An arginine on a loop of bacterial thioredoxin was the most distinctive residue of this site, with a short helix on one side and a largely hydrophobic strand on the other. The binder was an antibody Fv, its VH and VL each numbered sequentially. All structures and binding changes here came from computational prediction, and none was measured in the lab.

Target sequence: MAENIVVLSDANFDNEVGQSDLPVLVDFWAPWCGPCLMVAPVVEKLAEEYKGKCKFGKLNVDENPVTAGRFGIRSIPTLILFKDGQIVDKVIGAVPKETIEEMIKKAL

Starting Fv: VH: QVQLQQSGAEVKKPGSSVKVSCKASGGISIYSSVSWVRQAPGQGLEWMGGILLFYGKANYAQKFQGRVTITADESTSTAYMELSSLRSEDTAVYYCAQEDDLGPGLEYWGKGTLVTVSS VL: SYVLTQPPSASGTPGQRVAISCSGSNSNGDGLIVHWYQQLPGAAPKLLIYSGDRRPSGVPDRFSGSNSGTSASLAISRLQSEDEADYYCAALDFGSRVDVFGGGTKVTVL

Computed backbone of the complex, before any changes:
Amino acid sequence: MAENIVVLSDANFDNEVGQSDLPVLVDFWAPWCGPCLMVAPVVEKLAEEYKGKCKFGKLNVDENPVTAGRFGIRSIPTLILFKDGQIVDKVIGAVPKETIEEMIKKAL
Amino acid sequence: QVQLQQSGAEVKKPGSSVKVSCKASGGISIYSSVSWVRQAPGQGLEWMGGILLFYGKANYAQKFQGRVTITADESTSTAYMELSSLRSEDTAVYYCAQEDDLGPGLEYWGKGTLVTVSS
Amino acid sequence: SYVLTQPPSASGTPGQRVAISCSGSNSNGDGLIVHWYQQLPGAAPKLLIYSGDRRPSGVPDRFSGSNSGTSASLAISRLQSEDEADYYCAALDFGSRVDVFGGGTKVTVL
């Protein structure tokens, strides 16, 4: 797991995402989710490419159901882009890298 | 702006079924969900079930499991709720409601469909 | 899934602050963050607060939400006669994929 991807939890979400000076892409996932595991290396690559421009976090929905419920997560993987504490974009499913890059660019 | 248009009021006999439609106008993301919420006269809101448009898969409240079927037709932007084995206690206003494409919570509501079950 | 408990009623006079509680946990004992809905007499419900404390466009800032542990609260400051309505909390239990509404609170403006 790349060192520039924050492990998010119900306890730290508001601090890491709500108080971030950068846009934050959040990967909502679980270990049993095959498509989530396909998305993980793409998110890791983008985290290196956008270092200093976008913050990246992962939230395990099994361990953090309050935050998953708070943001209406009904299926995984779900990627949500936050900026200034507000949702800017959302996609569901194992989407290609280019789709995730388009999300990030909306917030830059 | 999403507007939800529901089918008209219905009067049904006990033991029959009802199917209510909910058409969404406007460009909405398929990543949102549509819920069905009913309200019996003088009572509170009761979530029956919902469907995530992207996958077309529904989830149901335990109370209605086996009696309710929720479907969606993405090409017409229409969701349906069918409730079978009707009883007099199923007399209620049935609302469809939809999340905004980015945010959680049911931001868009239909006007409701009154279903009356009487012999 | 959650079982959400609200007081059946609350009241205040114009200009006062009224707070409505919503409490409950699911079978796992998870904390609670809710959405709030307002239902005016004879109308469909309207989303008032989402994700615990966020207001949709067009909702006055005198409506606010808060959450602590397994409890949530909707506050109405500077109460107005038009705020007389039923108020519902709701939550999504991710584990079961089920939404739940509280029983509702009738707010009366005296």

In the starting model, that arginine, Arg74, formed salt bridges with VH Glu99 and VL Asp99 and a hydrogen bond with VH Ser33. VL covered the target's helix around Val66 and Arg70, while VH lay against the strand from Val88 to Ile92. Each mutant was built on, and compared with, the template, meaning the best design up to that point.

## Mutant 1: VH 104, VL 30 and VL 94

The substitutions were VH proline 104 to tyrosine, VL aspartate 30 to leucine and VL phenylalanine 94 to isoleucine. Pro104 had rested on the target's Phe71, Asp30 had grazed Pro65 and Val66, and Phe94 had packed against Val61, Ala68 and Ile73. The combination was predicted to be strongly affinity-lowering. No reliable pose emerged, and with three positions altered, none could be singled out.

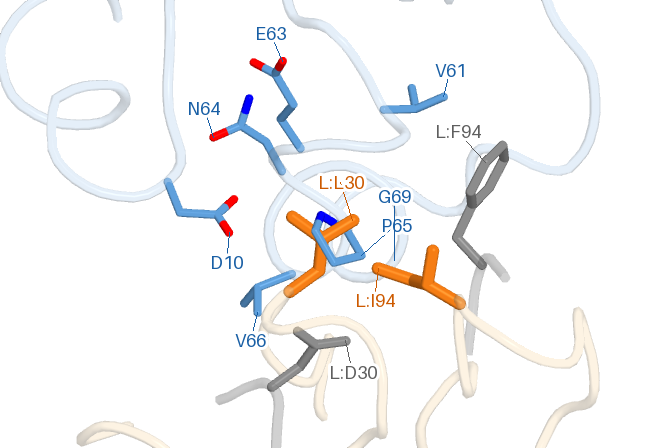
VL phenylalanine 94 to isoleucine and aspartate 30 to leucine are overlaid on the template's pose near target Val61, Pro65 and Val66, with old side chains gray, new ones orange and target residues blue. These views use one predicted model apiece and draw its polar contacts as dashes; a bond that most other predictions lack is treated as absent in the text.

## Mutant 2: VH 102 and VL 35

VH leucine 102 to threonine was paired with VL histidine 35 to arginine. The leucine had packed on the target's Val88 and Asp89, and the histidine had just reached Arg70. Applied to the template, the pair was predicted to disfavor binding heavily. The Fv could not be placed with confidence. Lost hydrophobic surface or a new positive charge near Arg70 might have been responsible.

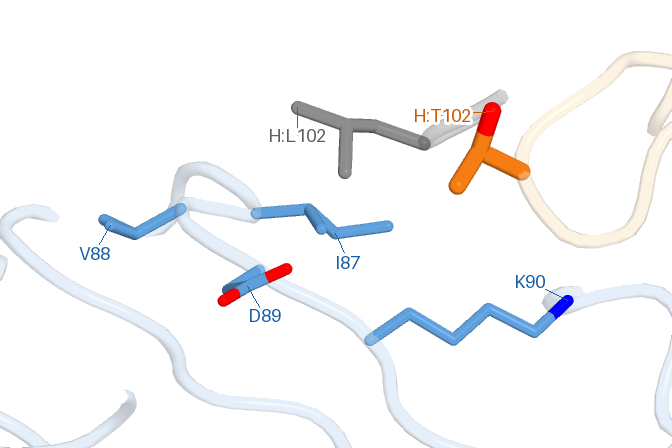
VH leucine 102 to threonine is shown beside target Val88 and Asp89.

## Mutant 3: VH 104

VH proline 104 to serine changed only the CDR-H3 residue lying on the target's Phe71. This variant was expected to bind far less strongly. The pose shifted, leaving Ser104 brushing the target's Glu98, and VH Tyr31 lost its packing on Lys90 and Val91. Proline probably supplied both a nonpolar face for Phe71 and a constraint on the loop's shape.

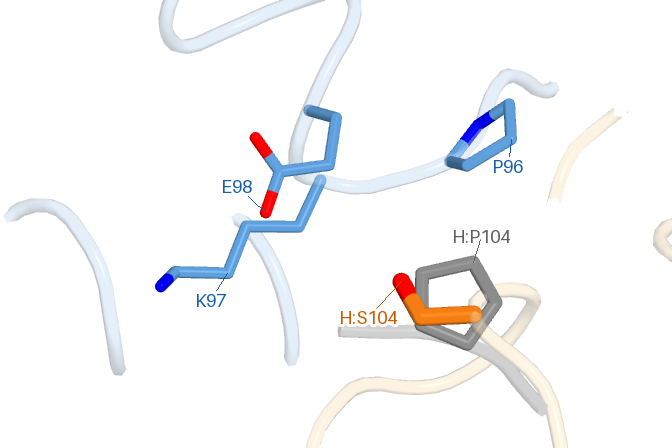
VH proline 104 to serine is shown near target Pro96, Lys97 and Glu98, with the template laid onto the mutant's pose.

## Mutant 4: VL 30 and VL 92

VL aspartate 30 to alanine, at the margin by the target's Pro65 and Val66, came with VL leucine 92 to aspartate, which replaced a side chain packed on Gly69, Gly72 and Arg74. With both, the complex was predicted to form much less readily, and no dependable pose was found. Burying a carboxylate against the glycines could have been costly even with an arginine nearby, though that substitution was not tested alone.

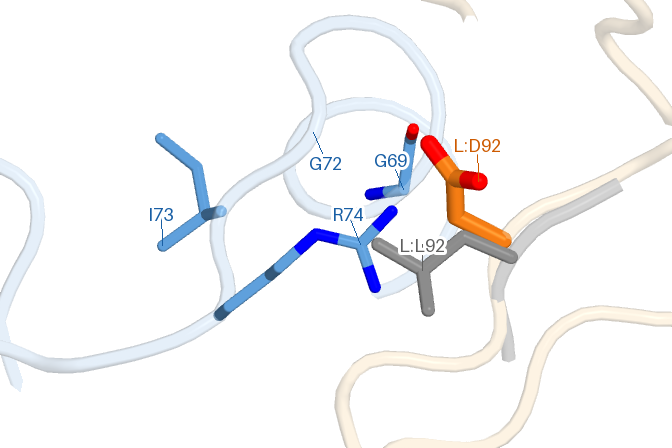
VL leucine 92 to aspartate is overlaid on the template's pose beside target Gly69, Gly72 and Arg74.

## Mutant 5: VH 31

VH tyrosine 31 to phenylalanine removed the hydroxyl from a ring lying across the target's Lys90, Val91 and Ile92. The modelled interface was much less stable, and the docking became uncertain. The contacts did not explain this, since the tyrosine had shown packing but no hydrogen bond.

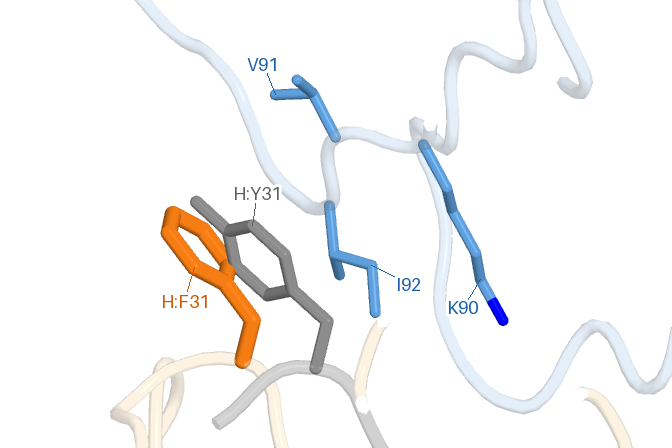
VH tyrosine 31 to phenylalanine is shown against target Lys90, Val91 and Ile92.

## Mutant 6: VH 55

VH tyrosine 55 to glycine removed a CDR-H2 side chain that had packed on the target's Ser75 and Ile92. The substitution was predicted to lower affinity sharply, leaving no well-defined complex. Glycine also frees the backbone, so a looser loop could have been the cause as easily as the missing ring.

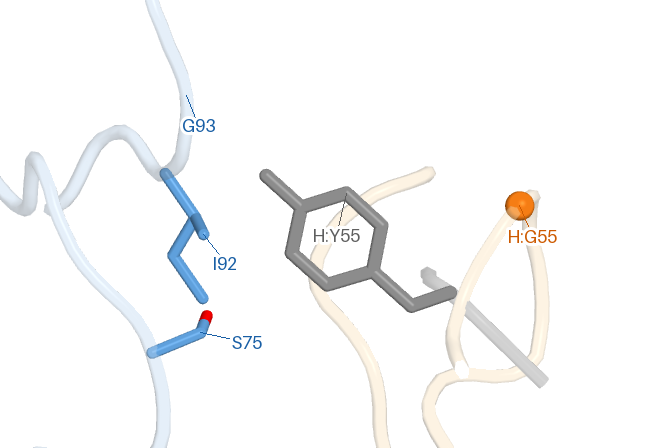
VH tyrosine 55 to glycine is shown near target Ser75 and Ile92.

## Mutant 7: VH 104 and VL 31

VH proline 104 to arginine was combined with VL glycine 31 to asparagine. The proline had contacted the target's Phe71, and the glycine had lightly touched Val66. Together they strongly disfavored predicted binding, and the Fv found no settled position. Every replacement of Pro104 had now fared badly, consistent with a need for its compact ring, although only serine had been tried alone.

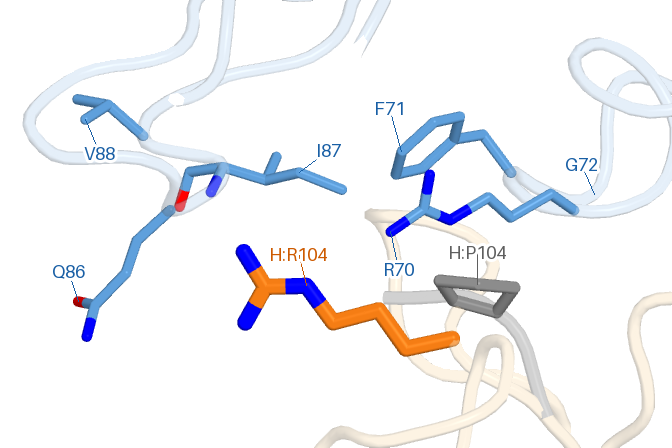
VH proline 104 to arginine is overlaid on the template's pose near target Arg70, Phe71 and Val88.

## Mutant 8: VH 57

VH lysine 57 to threonine altered a CDR-H2 residue with no persistent target contact. This variant was expected to bind more strongly, and it became the template. Thr57 made no steady contact either, and VH Leu52 lost its packing on the target's Ile92, so the contacts did not account for the gain. Removing a positive charge may have suited a site rich in arginine and lysine.

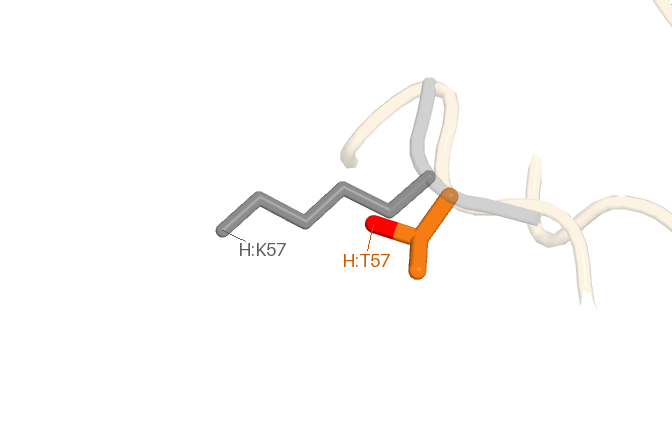
VH lysine 57 to threonine is shown, with no target residue close enough to draw.

## Mutant 9: VL 56

VL proline 56 to alanine changed a CDR-L2 residue that had no regular contact with thioredoxin. The complex was predicted to form far less readily, and no trustworthy pose remained. The contacts offered no explanation, though the proline may have helped hold the loop's shape.

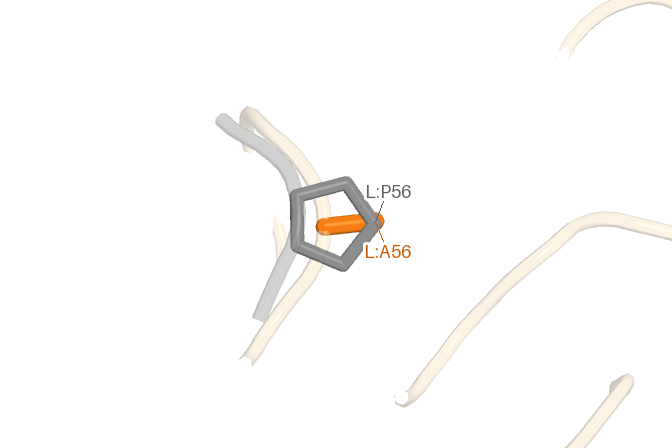
VL proline 56 to alanine is overlaid on the template's pose, with no target residue close enough to draw.

## Mutant 10: VL 30 and VL 31

VL aspartate 30 to glycine and glycine 31 to phenylalanine changed neighbors in CDR-L1. Asp30 had packed on the target's Pro65, and Gly31 had skimmed Val66. The computed interface was far less stable, with no convincing placement. A bulky ring might not have fitted beside the helix, or moving the glycine might have reshaped the loop.

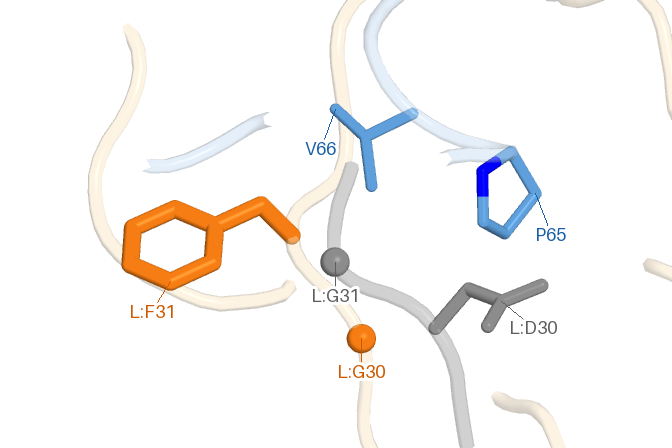
VL aspartate 30 to glycine and glycine 31 to phenylalanine are shown beside target Pro65 and Val66.

## Mutant 11: VL 33, VL 34 and VL 54

The VL substitutions were isoleucine 33 to valine, valine 34 to alanine and arginine 54 to glutamine. Ile33 had packed on the target's Val66 and Arg70, while Val34 had no steady contact. Arg54 had touched Phe71 and hydrogen-bonded to the Gly85 backbone, with its charge close to Arg70. The set was predicted to be affinity-enhancing, and all three entered the template.

Val33 kept both contacts, Ala34 made none, and Gln54 hydrogen-bonded to the target's Gln86. VH Asp101 gained a backbone hydrogen bond with Lys90, while VL Asp53 lost a salt bridge to Arg70. Relief of repulsion between VL Arg54 and target Arg70 was a plausible reason for the gain, but no mutant isolated it.

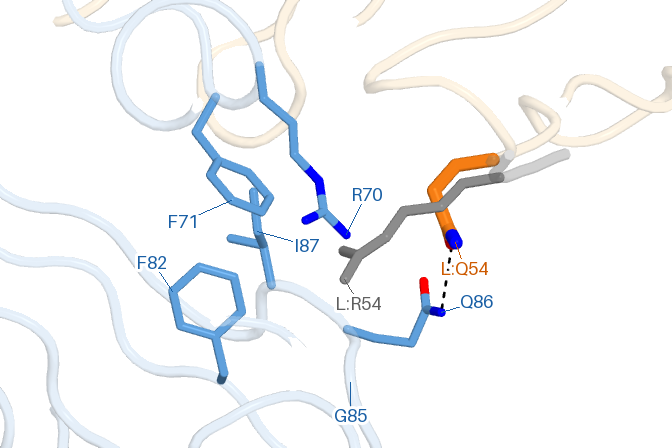
VL arginine 54 to glutamine is shown near target Arg70, Phe71 and Gln86.

## Mutant 12: VL 92

VL leucine 92 to tyrosine enlarged a side chain then packed on the target's Gly72 and Arg74. The substitution was about neutral for predicted binding and was not kept. Tyr92 added packing on Gly69 and Ile73 and a hydrogen bond to the Ile73 backbone, but VL Val33, Ser51 and Phe94 each lost a contact. The gains and losses apparently cancelled.

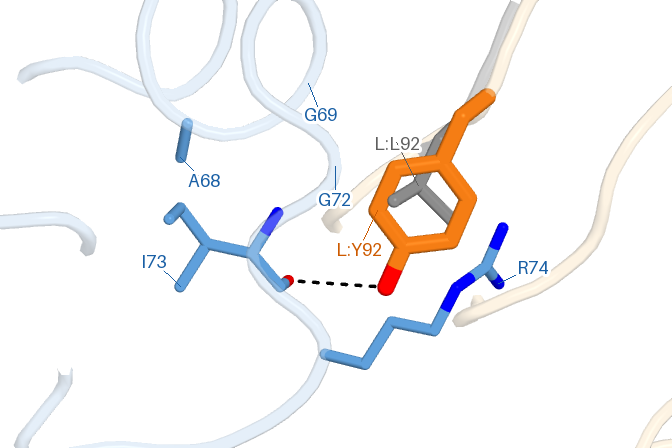
VL leucine 92 to tyrosine is shown against target Gly69, Gly72, Ile73 and Arg74.

## Mutant 13: VH 55 and VL 32

VH tyrosine 55 to asparagine was paired with VL leucine 32 to phenylalanine. The tyrosine had lain on the target's Ser75 and Ile92, and the leucine had made no lasting contact. This variant was expected to bind more strongly, and both substitutions were carried forward.

Asn55 had no steady contact, and Phe32 only grazed the target's Val66, which VL Val33 no longer packed against. VH Leu52 gained packing on Arg74. Neither substitution could be credited alone, but the tyrosine ring was dispensable in this setting, suggesting that glycine's flexibility had been the earlier problem.

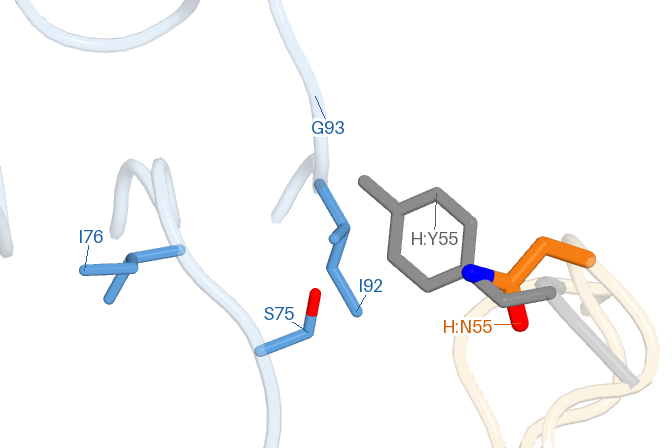
VH tyrosine 55 to asparagine is shown near target Ser75 and Ile92.

## Mutant 14: VH 99

VH glutamate 99 to glycine removed one of the two carboxylates paired with the target's Arg74. The complex was predicted to form less readily, and the template stood. Gly99 made no steady contact, so the lost salt bridge was the likeliest cause, perhaps compounded by a more flexible CDR-H3.

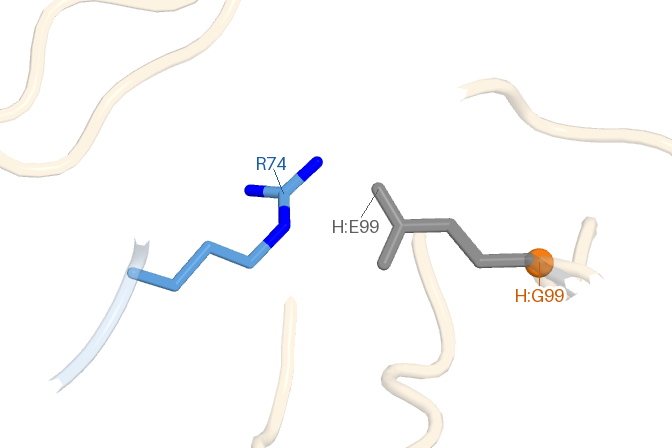
VH glutamate 99 to glycine is shown beside target Arg74.

## Mutant 15: VH 31, VH 102 and VL 33

This mutant combined VH tyrosine 31 to aspartate, VH leucine 102 to isoleucine and VL valine 33 to isoleucine. The old residues had packed, respectively, on the target's Lys90 through Ile92, on Asp89 and on Arg70. The modelled interface was about as stable as before, and the template was retained.

Asp31 made a backbone hydrogen bond with Lys90, Ile102 packed on Ile87, and Ile33 reached Val66 as well as Arg70. These contacts may have offset the lost ring. Since aspartate was tolerated here and phenylalanine had not been, polarity at VH 31 might have mattered more than aromaticity.

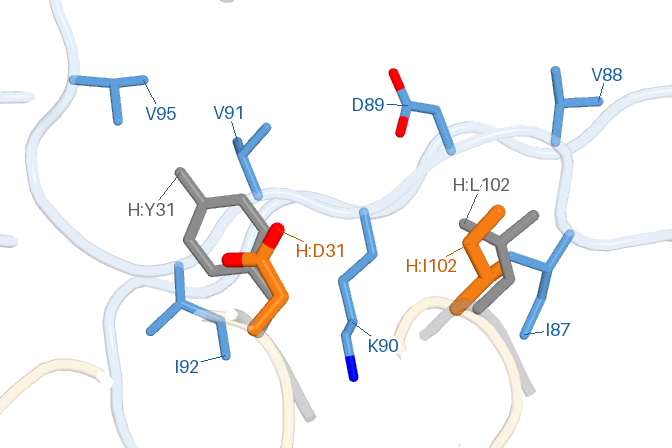
VH leucine 102 to isoleucine and tyrosine 31 to aspartate are shown along the target strand from Ile87 to Ile92.

## Mutant 16: VH 35, VL 30 and VL 32

VH serine 35 to alanine came with VL aspartate 30 to glutamate and phenylalanine 32 to leucine. Ser35 had lightly touched the target's Arg74, Asp30 had packed on Pro65, and Phe32 had brushed Val66. The set was predicted to be affinity-lowering and was dropped. Glu30 and Leu32 preserved those contacts and VL Val33 regained Val66, but Ala35 no longer reached Arg74 and VL Phe94 lost Ser75. These small changes did not identify a cause.

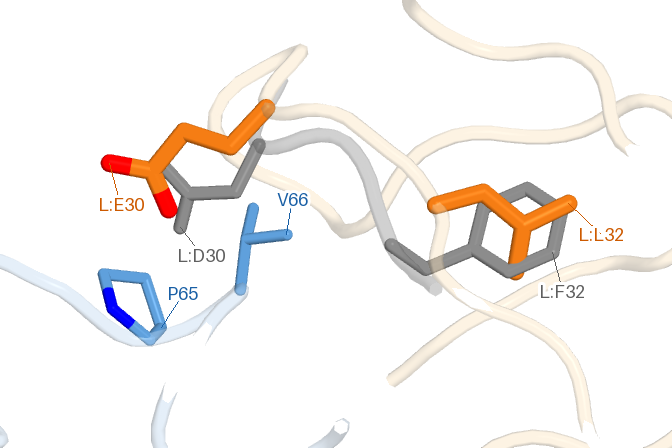
VL aspartate 30 to glutamate and phenylalanine 32 to leucine are shown beside target Pro65 and Val66.

## Mutant 17: VL 31 and VL 33

VL glycine 31 to serine and valine 33 to alanine changed residues that had, respectively, skimmed the target's Val66 and packed on Arg70. Applied to the template, they were predicted to disfavor binding severely, and no reliable pose was obtained. Alanine may have been too small to cover Arg70, or the loop may have needed its glycine.

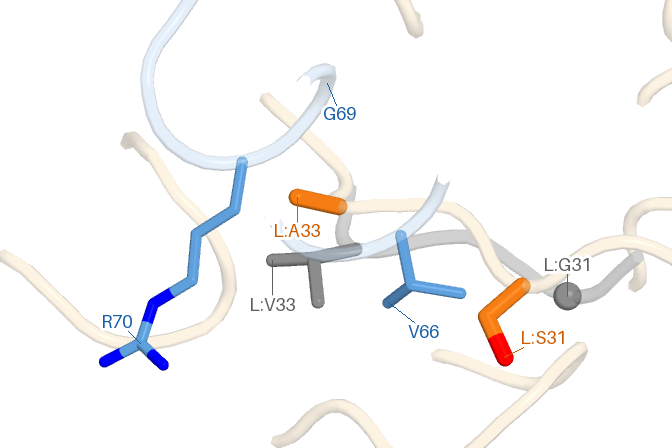
VL valine 33 to alanine and glycine 31 to serine are overlaid on the template's pose near target Val66, Gly69 and Arg70.

## The resulting design

The best design was mutant 13, predicted to bind far better than the starting Fv and with a confidently modelled interface. It carried Asn55 and Thr57 in VH, and Phe32, Val33, Ala34 and Gln54 in VL.

Final Fv: VH: QVQLQQSGAEVKKPGSSVKVSCKASGGISIYSSVSWVRQAPGQGLEWMGGILLFNGTANYAQKFQGRVTITADESTSTAYMELSSLRSEDTAVYYCAQEDDLGPGLEYWGKGTLVTVSS VL: SYVLTQPPSASGTPGQRVAISCSGSNSNGDGFVAHWYQQLPGAAPKLLIYSGDQRPSGVPDRFSGSNSGTSASLAISRLQSEDEADYYCAALDFGSRVDVFGGGTKVTVL

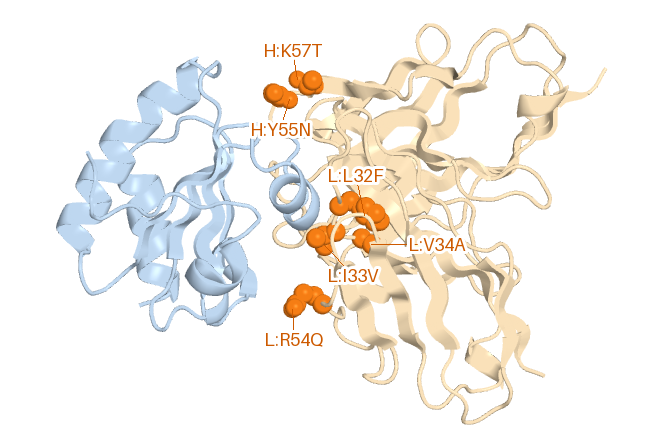
The whole final complex is shown with the target pale blue, the binder pale orange and side chains that differ from the start as orange spheres.

## What the predictions favored

The predictions favored surrounding the target's Arg74 with two carboxylates, VH Glu99 and VL Asp99, and a hydrogen-bonding partner, VH Ser33. Beside it, VL 92 accepted leucine or tyrosine, and the untouched ring of VL Phe94 finally spanned the target's Trp32, Val61 and Ile73 through Ile76. Target Phe71 was best met by VH Pro104. Along the target strand, the better designs held tyrosine at VH 31, an aromatic residue at VH 54 and a branched hydrophobe at VH 102. Near target Arg70, they used valine or isoleucine at VL 33, and the best had a neutral hydrogen-bonding residue at VL 54.

The predictions argued against replacing VH Pro104 or VL Pro56, putting glycine at VH 55 or VH 99, and putting phenylalanine at VH 31. More tentatively, because the evidence came from combined substitutions, they favored keeping VL Gly31 and Asp30, and avoiding both a carboxylate at VL 92 and positive charge near the target's Arg70.